The target is a DUF192 domain-containing protein from Verrucomicrobiota.

Target sequence: MNKLLRHIILFLAVLLSACDDKTRNKNDGPKTRFSIQVGDKTVQARITCTEKERQRGLMHVKSMPENEGMLFLARKPEKHGFWMKNTLIPLDIGYFCSDGLLREVHPMYPRNLDSVHSLRDDIRYALEMNQGWFQQNGIIPGARLGLDSVADAIRRRGYSPNLWID

Starting nanobody, numbered sequentially along the chain: DVQLVESGGGLVQPGGSLRLSCAASGDTSNIFGMGWYRQAPGKQRELVATIWDDGDTDYADSVKGRFTISRDNAKNTVYLQMNSLRPEDTAVYYCNALKLGPELDTVEYWGQGTLVTVSS

The predicted pose of the binder on its target:
Amino acid sequence: MNKLLRHIILFLAVLLSACDDKTRNKNDGPKTRFSIQVGDKTVQARITCTEKERQRGLMHVKSMPENEGMLFLARKPEKHGFWMKNTLIPLDIGYFCSDGLLREVHPMYPRNLDSVHSLRDDIRYALEMNQGWFQQNGIIPGARLGLDSVADAIRRRGYSPNLWID
Amino acid sequence: DVQLVESGGGLVQPGGSLRLSCAASGDTSNIFGMGWYRQAPGKQRELVATIWDDGDTDYADSVKGRFTISRDNAKNTVYLQMNSLRPEDTAVYYCNALKLGPELDTVEYWGQGTLVTVSS
């Protein structure tokens, strides 16, 4: 049985209960989809702001609309690994550096407990989309994550963008 | 360091109802999801329902509309109300908890299971 020590995402979680940004919408939470720019495309992505949100990821999701996804935020550049425990749909993961440049895209298969590791050790953001989305939309390494759109989503979740954006 | 104790299983006629309970004890801080799986003889264990720490829920298609998961946070207890039971619901039902571990990983806990038999 391989429920042993799995290290999907190593993020430093900071509880920011005192960081009440005036742009916060009280209806925005972990399930809100934000418009996030990826190259010349716009996705509707949830963002993960706490470690519990990052660990839950897309567990138990049975289907996801074509342009929906989940954006994972790291507090510092690092090597990442994502696994598909309790994840029922095939995904691709795109790894981005701090400047928002897409560096790597990897397939992820349902219920595969082997982590899909970044090759680089300076990854700051990870975007999970339905498998095939990057290829179908012509989004390849060198495409840019729209950090202004990410910053707006972070503020709407009630956090400071400075935690995740330089 | 989390213990899960299921109760409420038993024998019931088709169309009947049962309510399962799962009490969590020990270090229950940082549990972010709790739920139920089931395993019928000769079958793989399958998800039945999950309730997340934000109140969101997920259901297997085979039980949607018949089963309801709920939580009492004060008691660290999760319930599964099973209505309109069918012979196909016969299984050992296992409580599951997902906890954020000390290395910021997911740690899984399981109960010992409670048998539900739906038979005339």
């Amino acid at each position: 049985m391989n429920k042993l020590l799995r290290h999907i995402i190593l993020f430093l979680a900071v509880l920011l209960s005192a960081c009440d940004d005036k742009t916060r919408n009280k209806n925005d939470g972990p399930k809100t989809r934000f418009s996030i720019q990826v190259g010349d495309k716009t996705v509707q992505a949830r963002i993960t702001c706490t470690e519990k949100e990052r660990q839950r990821g897309l567990m138990h999701v049975k289907s996801m609309p074509e342009n929906e996804g989940m954006l994972f935020l790291a507090r510092k550049p690092e090597k990442h690994g994502f696994w598909m425990k309790n994840t029922l749909i095939p995904l691709d993961i795109g790894y981005f550096c701090s400047d928002g440049l897409l560096r790597e895209v990897h397939p992820m298969y349902p219920r595969n407990l082997d982590s899909v590791h970044s090759l680089r050790d300076d990854i700051r953001y990870a975007l999970e989309m339905n498998q095939g989305w990057f290829q179908q939309n012509g989004i390849i390494p060198g495409a840019r994550l729209g950090l202004d759109s990410v910053a707006d989503a972070i503020r709407r979740r009630g956090y400071s963008p400075n935690l995740w954006i330089d | 360091d989390v213990q899960l104790v299921e109760s409420g299983g038993g024998l019931v006629q088709p169309g009947g109802s049962l309510r399962l309970s799962c009490a969590a004890s020990g270090d229950t801080s940082n549990i972010f999801g709790m739920g139920w799986y089931r395993q019928a003889p000769g079958k793989q264990r399958e998800l039945v329902a999950t309730i997340w720490d934000d109140g969101d829920t997920d259901y297997a298609d085979s039980v949607k509309g018949r089963f309801t998961i709920s939580r009492d946070n004060a008691k660290n207890t999760v319930y599964l109300q099973m209505n309109s039971l069918r012979p196909e619901d016969t299984a050992v039902y296992y409580c599951n908890a997902l906890k954020l571990g000390p290395e910021l990983d997911t740690v899984e806990y399981w109960g010992q299971g409670t048998l539900v038999t739906v038979s005339s």

No binding measurements enter this account; every structure and outcome is a computed prediction.

In the first round, the binder mutation F32→Q is expected to weaken binding greatly. In the starting design, this CDR1 phenylalanine packs against K52, Q55 and R56 on a target helix. With glutamine, no reliable pose emerges, which suggests that the ring's broad contact with these long side chains helps seat the binder. The starting design remains the running best.

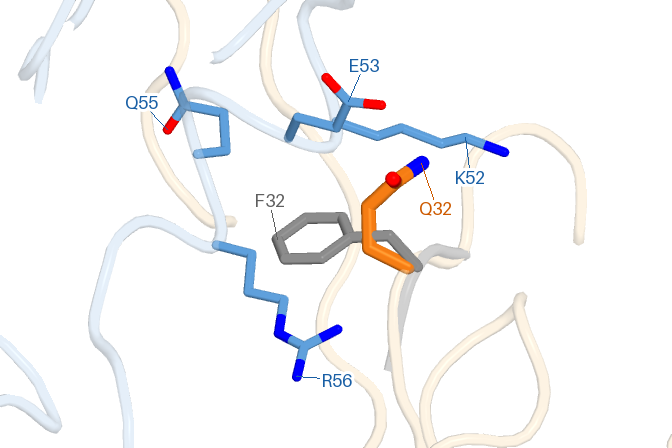
F32→Q laid onto the earlier pose near target K52, Q55 and R56, with the old side chain gray, the new one orange and target residues blue. The close-ups each come from a single predicted structure, whose polar contacts are dashed; only those that persist from model to model count as bonds in the text.

Predicted binding with D105→H improves. Both aspartate and histidine at this CDR3 position only graze target Q55, although binder L100 now packs against that glutamine. Removing a negative charge may let the loop settle differently, but the contacts offer no direct explanation. H105 is carried forward.

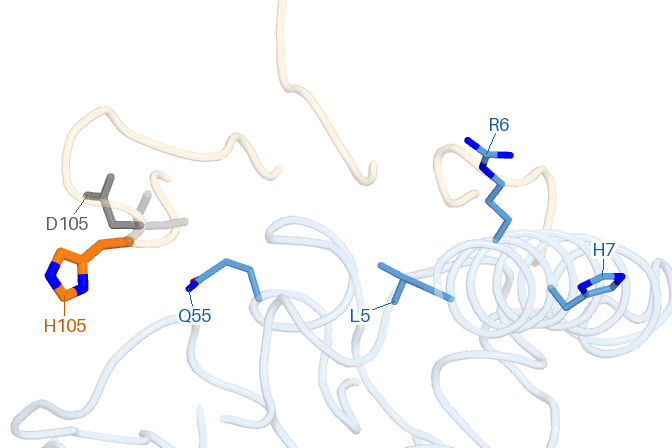
D105→H with target L5, R6, H7 and Q55.

Carrying F32→N, the binder is predicted to bind worse than the running best. Asparagine still packs on target K52 and forms hydrogen bonds to its backbone and to Q55, but gives up the ring's packing on Q55 and R56. Other contacts shift, with binder D58 gaining a salt bridge to target R56 and binder T50 losing hold of target H60. The new polar bonds apparently fall short of replacing the ring, and F32 stays.

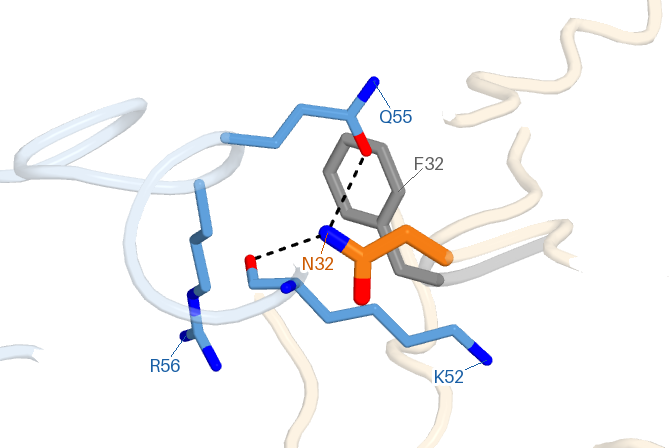
F32→N with target K52, Q55 and R56.

The next round brings W52→D, which hurts predicted binding severely. The CDR2 tryptophan lies against target R56, M59 and H60, and without it the binder has no dependable pose. Aspartate could in principle pair with the arginine, but this patch seems to need a large aromatic surface that covers all three residues. W52 is retained.

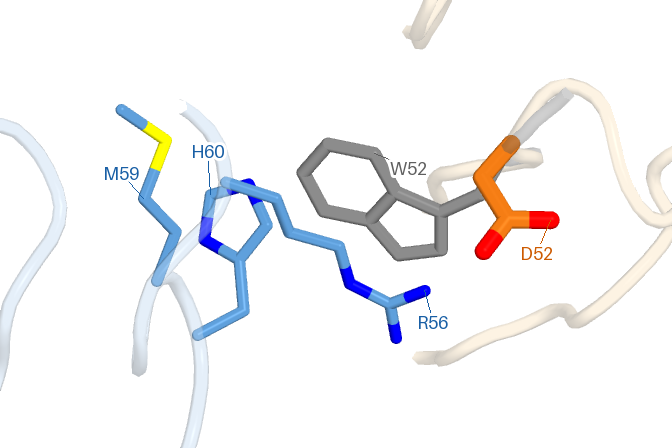
W52→D laid onto the earlier pose near target R56, M59 and H60.

With D56→G, predicted binding falls sharply. This CDR2 aspartate packs against target K31 and forms salt bridges to both K31 and R56. Glycine supplies neither side chain nor charge, and no convincing pose is found. The carboxylate is probably an anchor between the two positive groups, and it is kept.

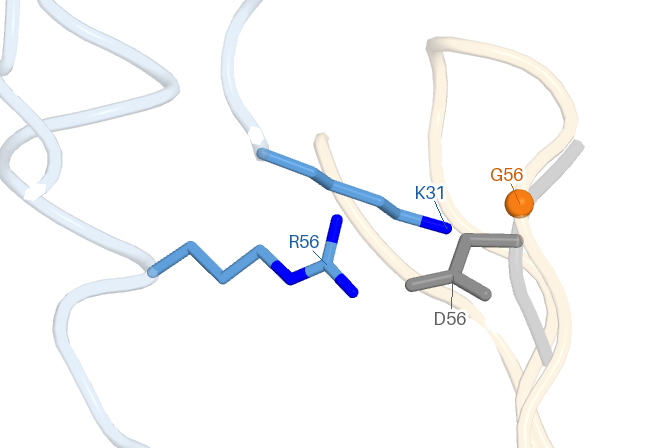
D56→G with target K31 and R56.

Prediction places the pair N30→W and L98→F far below the running best. Binder N30, in CDR1, only brushes target K52, while binder L98, in CDR3, has marginal contact with target M59 and N86. The double mutant has no credible pose. The added bulk may crowd the interface or disturb the loops, but neither mutation can be blamed individually. Both are discarded.

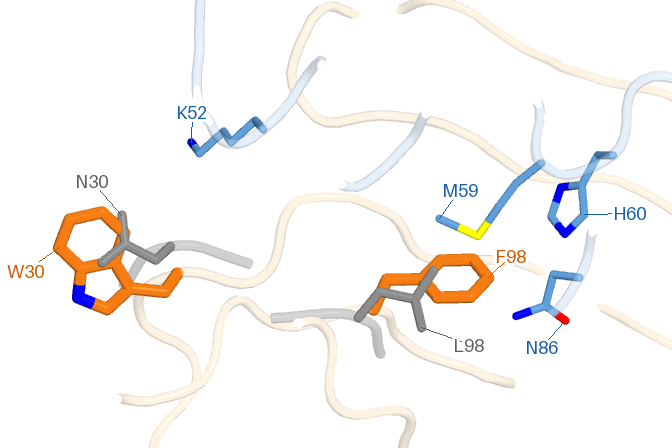
N30→W and L98→F with target K52, M59, H60 and N86.

L100→V is expected to strengthen binding. Leucine at this CDR3 position packs on target E51 and Q55; valine keeps both contacts and adds K52. The shorter, branched side chain may fit more closely against the helix. The gain comes despite the loss of the hydrogen bond from binder T50 to target H60, and V100 joins H105 in the running best.

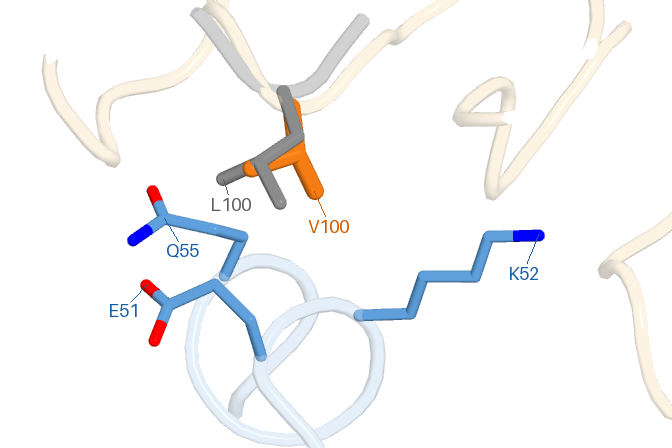
L100→V with target E51, K52 and Q55.

Modelled binding with F32→Y worsens greatly. Tyrosine packs on the same target residues as phenylalanine, K52, Q55 and R56, so the contacts do not account for the drop. One possibility is that the site accommodates the extra hydroxyl poorly. Aromatic character alone appears insufficient, and F32 stays.

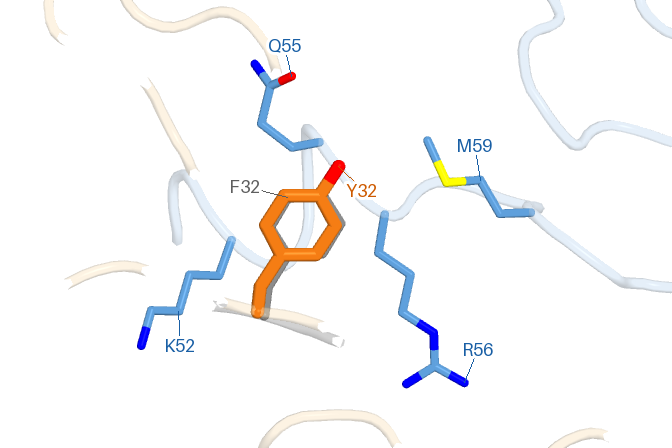
F32→Y with target K52, Q55, R56 and M59.

Carrying F32→S, the binder is predicted to bind far worse than the running best. Serine is too small to reproduce the ring's packing on target K52, Q55 and R56, and no reliable pose results. Together with glutamine, asparagine and tyrosine, it points to a preference for a wholly nonpolar ring, though not to a simple ordering by size. The mutation is rejected.

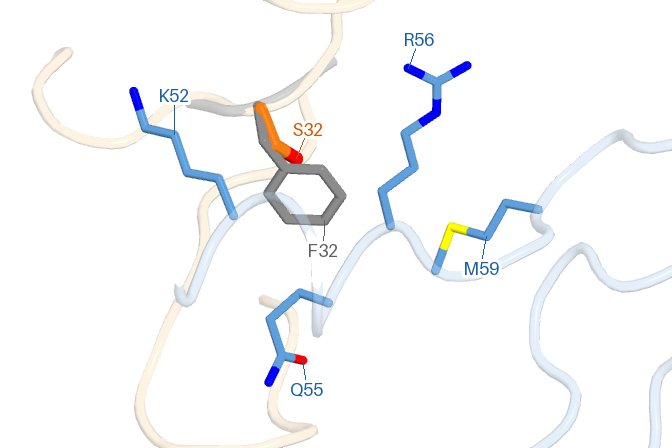
F32→S laid onto the earlier pose near target K52, Q55, R56 and M59.

Next comes D56→E, which hurts predicted binding. Glutamate preserves the packing on target K31 and the salt bridge to R56, but loses the salt bridge to K31. The return of the hydrogen bond from binder T50 to target H60 does not compensate. The extra methylene probably misplaces the charge for engaging both partners, so aspartate remains.

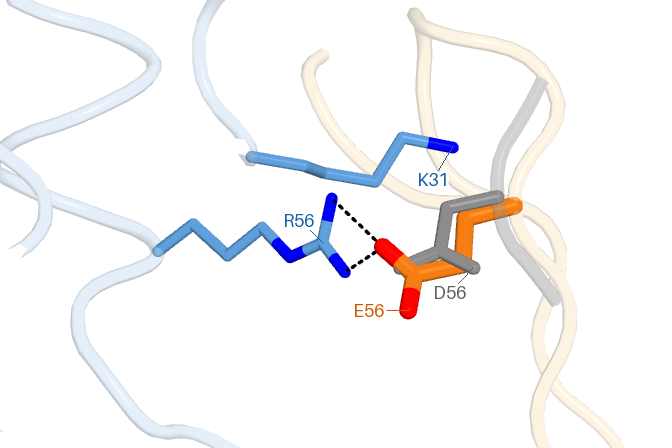
D56→E with target K31 and R56.

With L98→D, predicted binding stays about the same. Like leucine, aspartate only skims target M59 and N86, and it approaches K85 without forming a salt bridge. Elsewhere in CDR3, L104 trades target E51 and Q55 for R54 and F82, while G101 gains a backbone hydrogen bond to target Q55. Position 98 seems to contribute little directly, and the running best keeps its leucine.

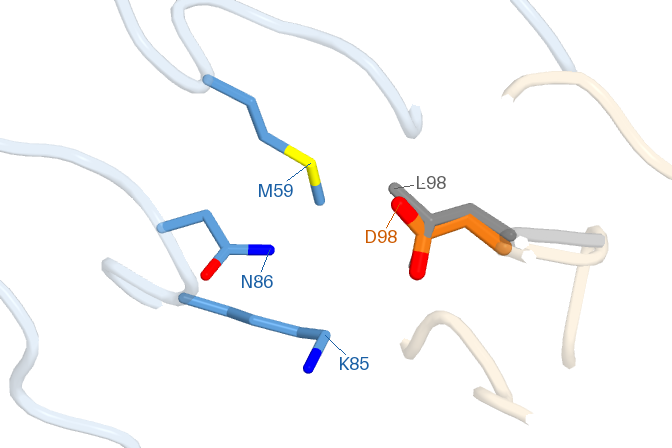
L98→D with target M59, K85 and N86.

The computation puts I31→K far below the running best. This CDR1 residue hydrogen-bonds through its backbone to target K52 both before and after the mutation, so the contacts leave the decline unexplained. Isoleucine may support the shape of the loop, or lysine may be unwelcome near the target's own positive charges. I31 is retained.

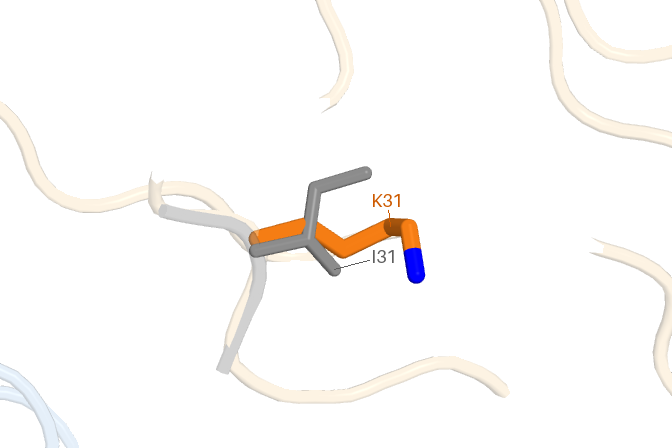
I31→K, with no target residue close enough to be drawn.

L104→D is expected to improve binding. The CDR3 leucine packs on target E51 and makes a backbone hydrogen bond to Q55. Aspartate instead packs against target R54 and forms a salt bridge with it, which apparently outweighs lying close to the negative E51. The rest of the loop also adjusts: binder H105 now packs on target W83 and hydrogen-bonds to S115, and binder G101 gains a backbone hydrogen bond to target Q55 as binder T106 loses one. D104 enters the running best.

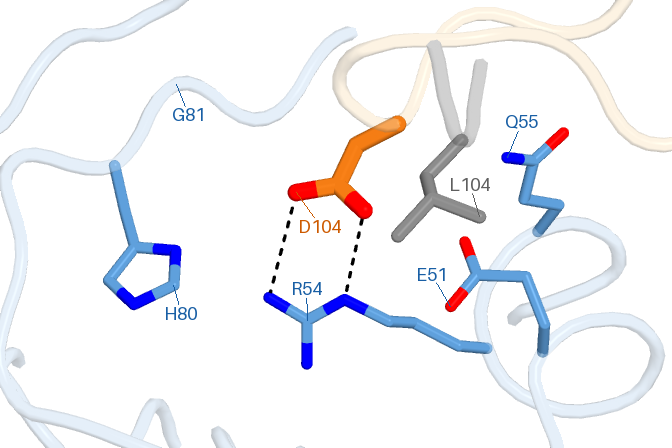
L104→D, with the old binder laid onto the new pose, near target E51, R54 and Q55.

Predicted binding with D54→E and E108→D together improves. In CDR2, the longer E54 keeps the salt bridge to target R56 and reaches P30, though it also nears the like charge of target E53. In CDR3, the shorter D108 keeps the salt bridge to target K85 but no longer packs against it. Binder F32, D53 and T106 gain packing on target M59, K52 and K85, respectively, while binder T50 loses its packing on target H60. The new lengths may let the surfaces fit better, but the benefit cannot be assigned to either mutation. Both are carried forward.

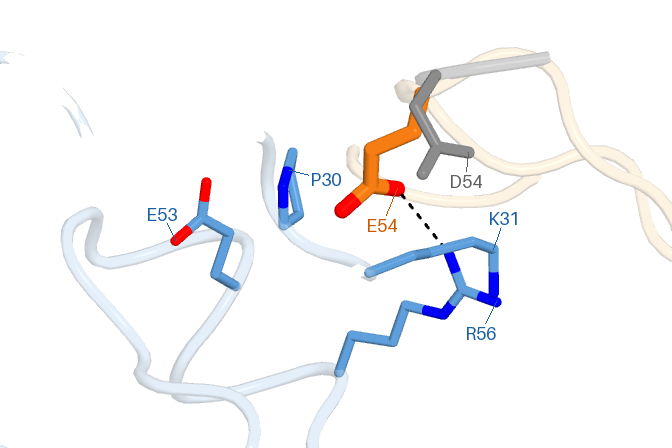
D54→E with target P30, K31, E53 and R56.

Carrying L98→M and V100→K, the binder is predicted to bind worse than the running best. Methionine, like leucine, makes only glancing contact, here with target M59, H60 and N86. Lysine still packs on target E51 and Q55, but loses valine's contact with K52 and forms no salt bridge with E51. Binder G101 also loses its bond to target Q55. A positive charge beside target K52 is a plausible liability, although the two mutations are not separated. Neither is kept.

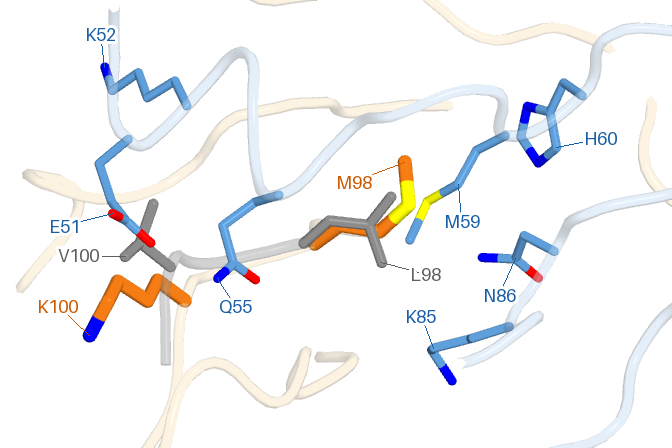
L98→M and V100→K with target E51, K52, Q55, M59, H60, K85 and N86.

G101→L, in turn, hurts predicted binding severely. The CDR3 glycine hydrogen-bonds through its backbone to target Q55, whereas leucine makes no lasting contact with the target. Binder D104 picks up a backbone bond to Q55, but binder H105 loses its packing on target W83. Glycine probably permits a loop shape that leucine disfavors, and it stays.

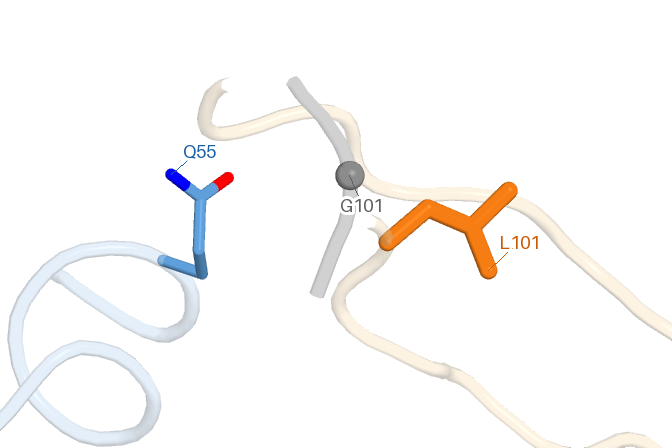
G101→L with target Q55.

The best design overall carries D54→E, L100→V, L104→D, D105→H and E108→D. It is predicted to bind far better than the starting nanobody, with a confidently modelled interface.

Final sequence: DVQLVESGGGLVQPGGSLRLSCAASGDTSNIFGMGWYRQAPGKQRELVATIWDEGDTDYADSVKGRFTISRDNAKNTVYLQMNSLRPEDTAVYYCNALKVGPEDHTVDYWGQGTLVTVSS

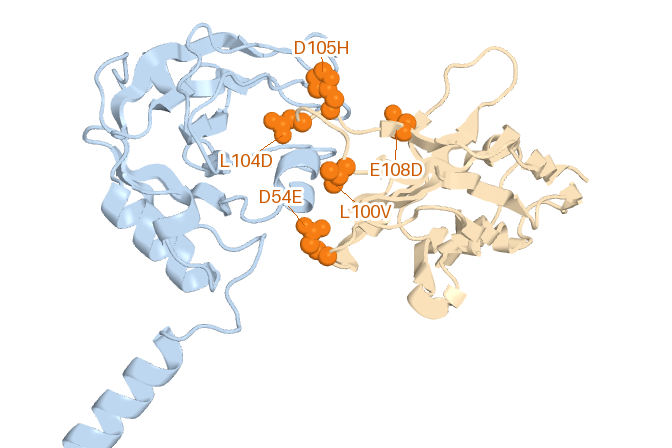
The whole final complex, with the target pale blue, the binder pale orange and the side chains that differ from the start as orange spheres.

The predictions favor a binder that covers the target's helix from E51 to R56, and the adjoining M59 and H60, with well-fitted, largely nonpolar side chains. Phenylalanine at binder position 32 and tryptophan at 52 appear to carry this core, with compact valine at 100 preferred to leucine. Around it, acidic residues meet the target's positive charges: binder D56 bridges target K31 and R56, E54 also engages R56, and D104 and D108 pair with target R54 and K85. Length matters at 56, where aspartate reaches both partners and glutamate only one. Binder D53 and D61 add salt bridges to target K52 and K62, though neither is tested by mutation. In CDR3, the models favor glycine at 101, whose backbone meets target Q55, and histidine at 105, beside target W83 and S115.

The predictions argue against polar replacements for either core ring, even tyrosine at 32, and against lysine at binder position 31 or leucine at 101. Paired aromatics at 30 and 98, and lysine at 100 with methionine at 98, are disfavored as combinations. On this target, keeping a residue's general class is not enough: the favored side chains also have the size and reach that their sites appear to require.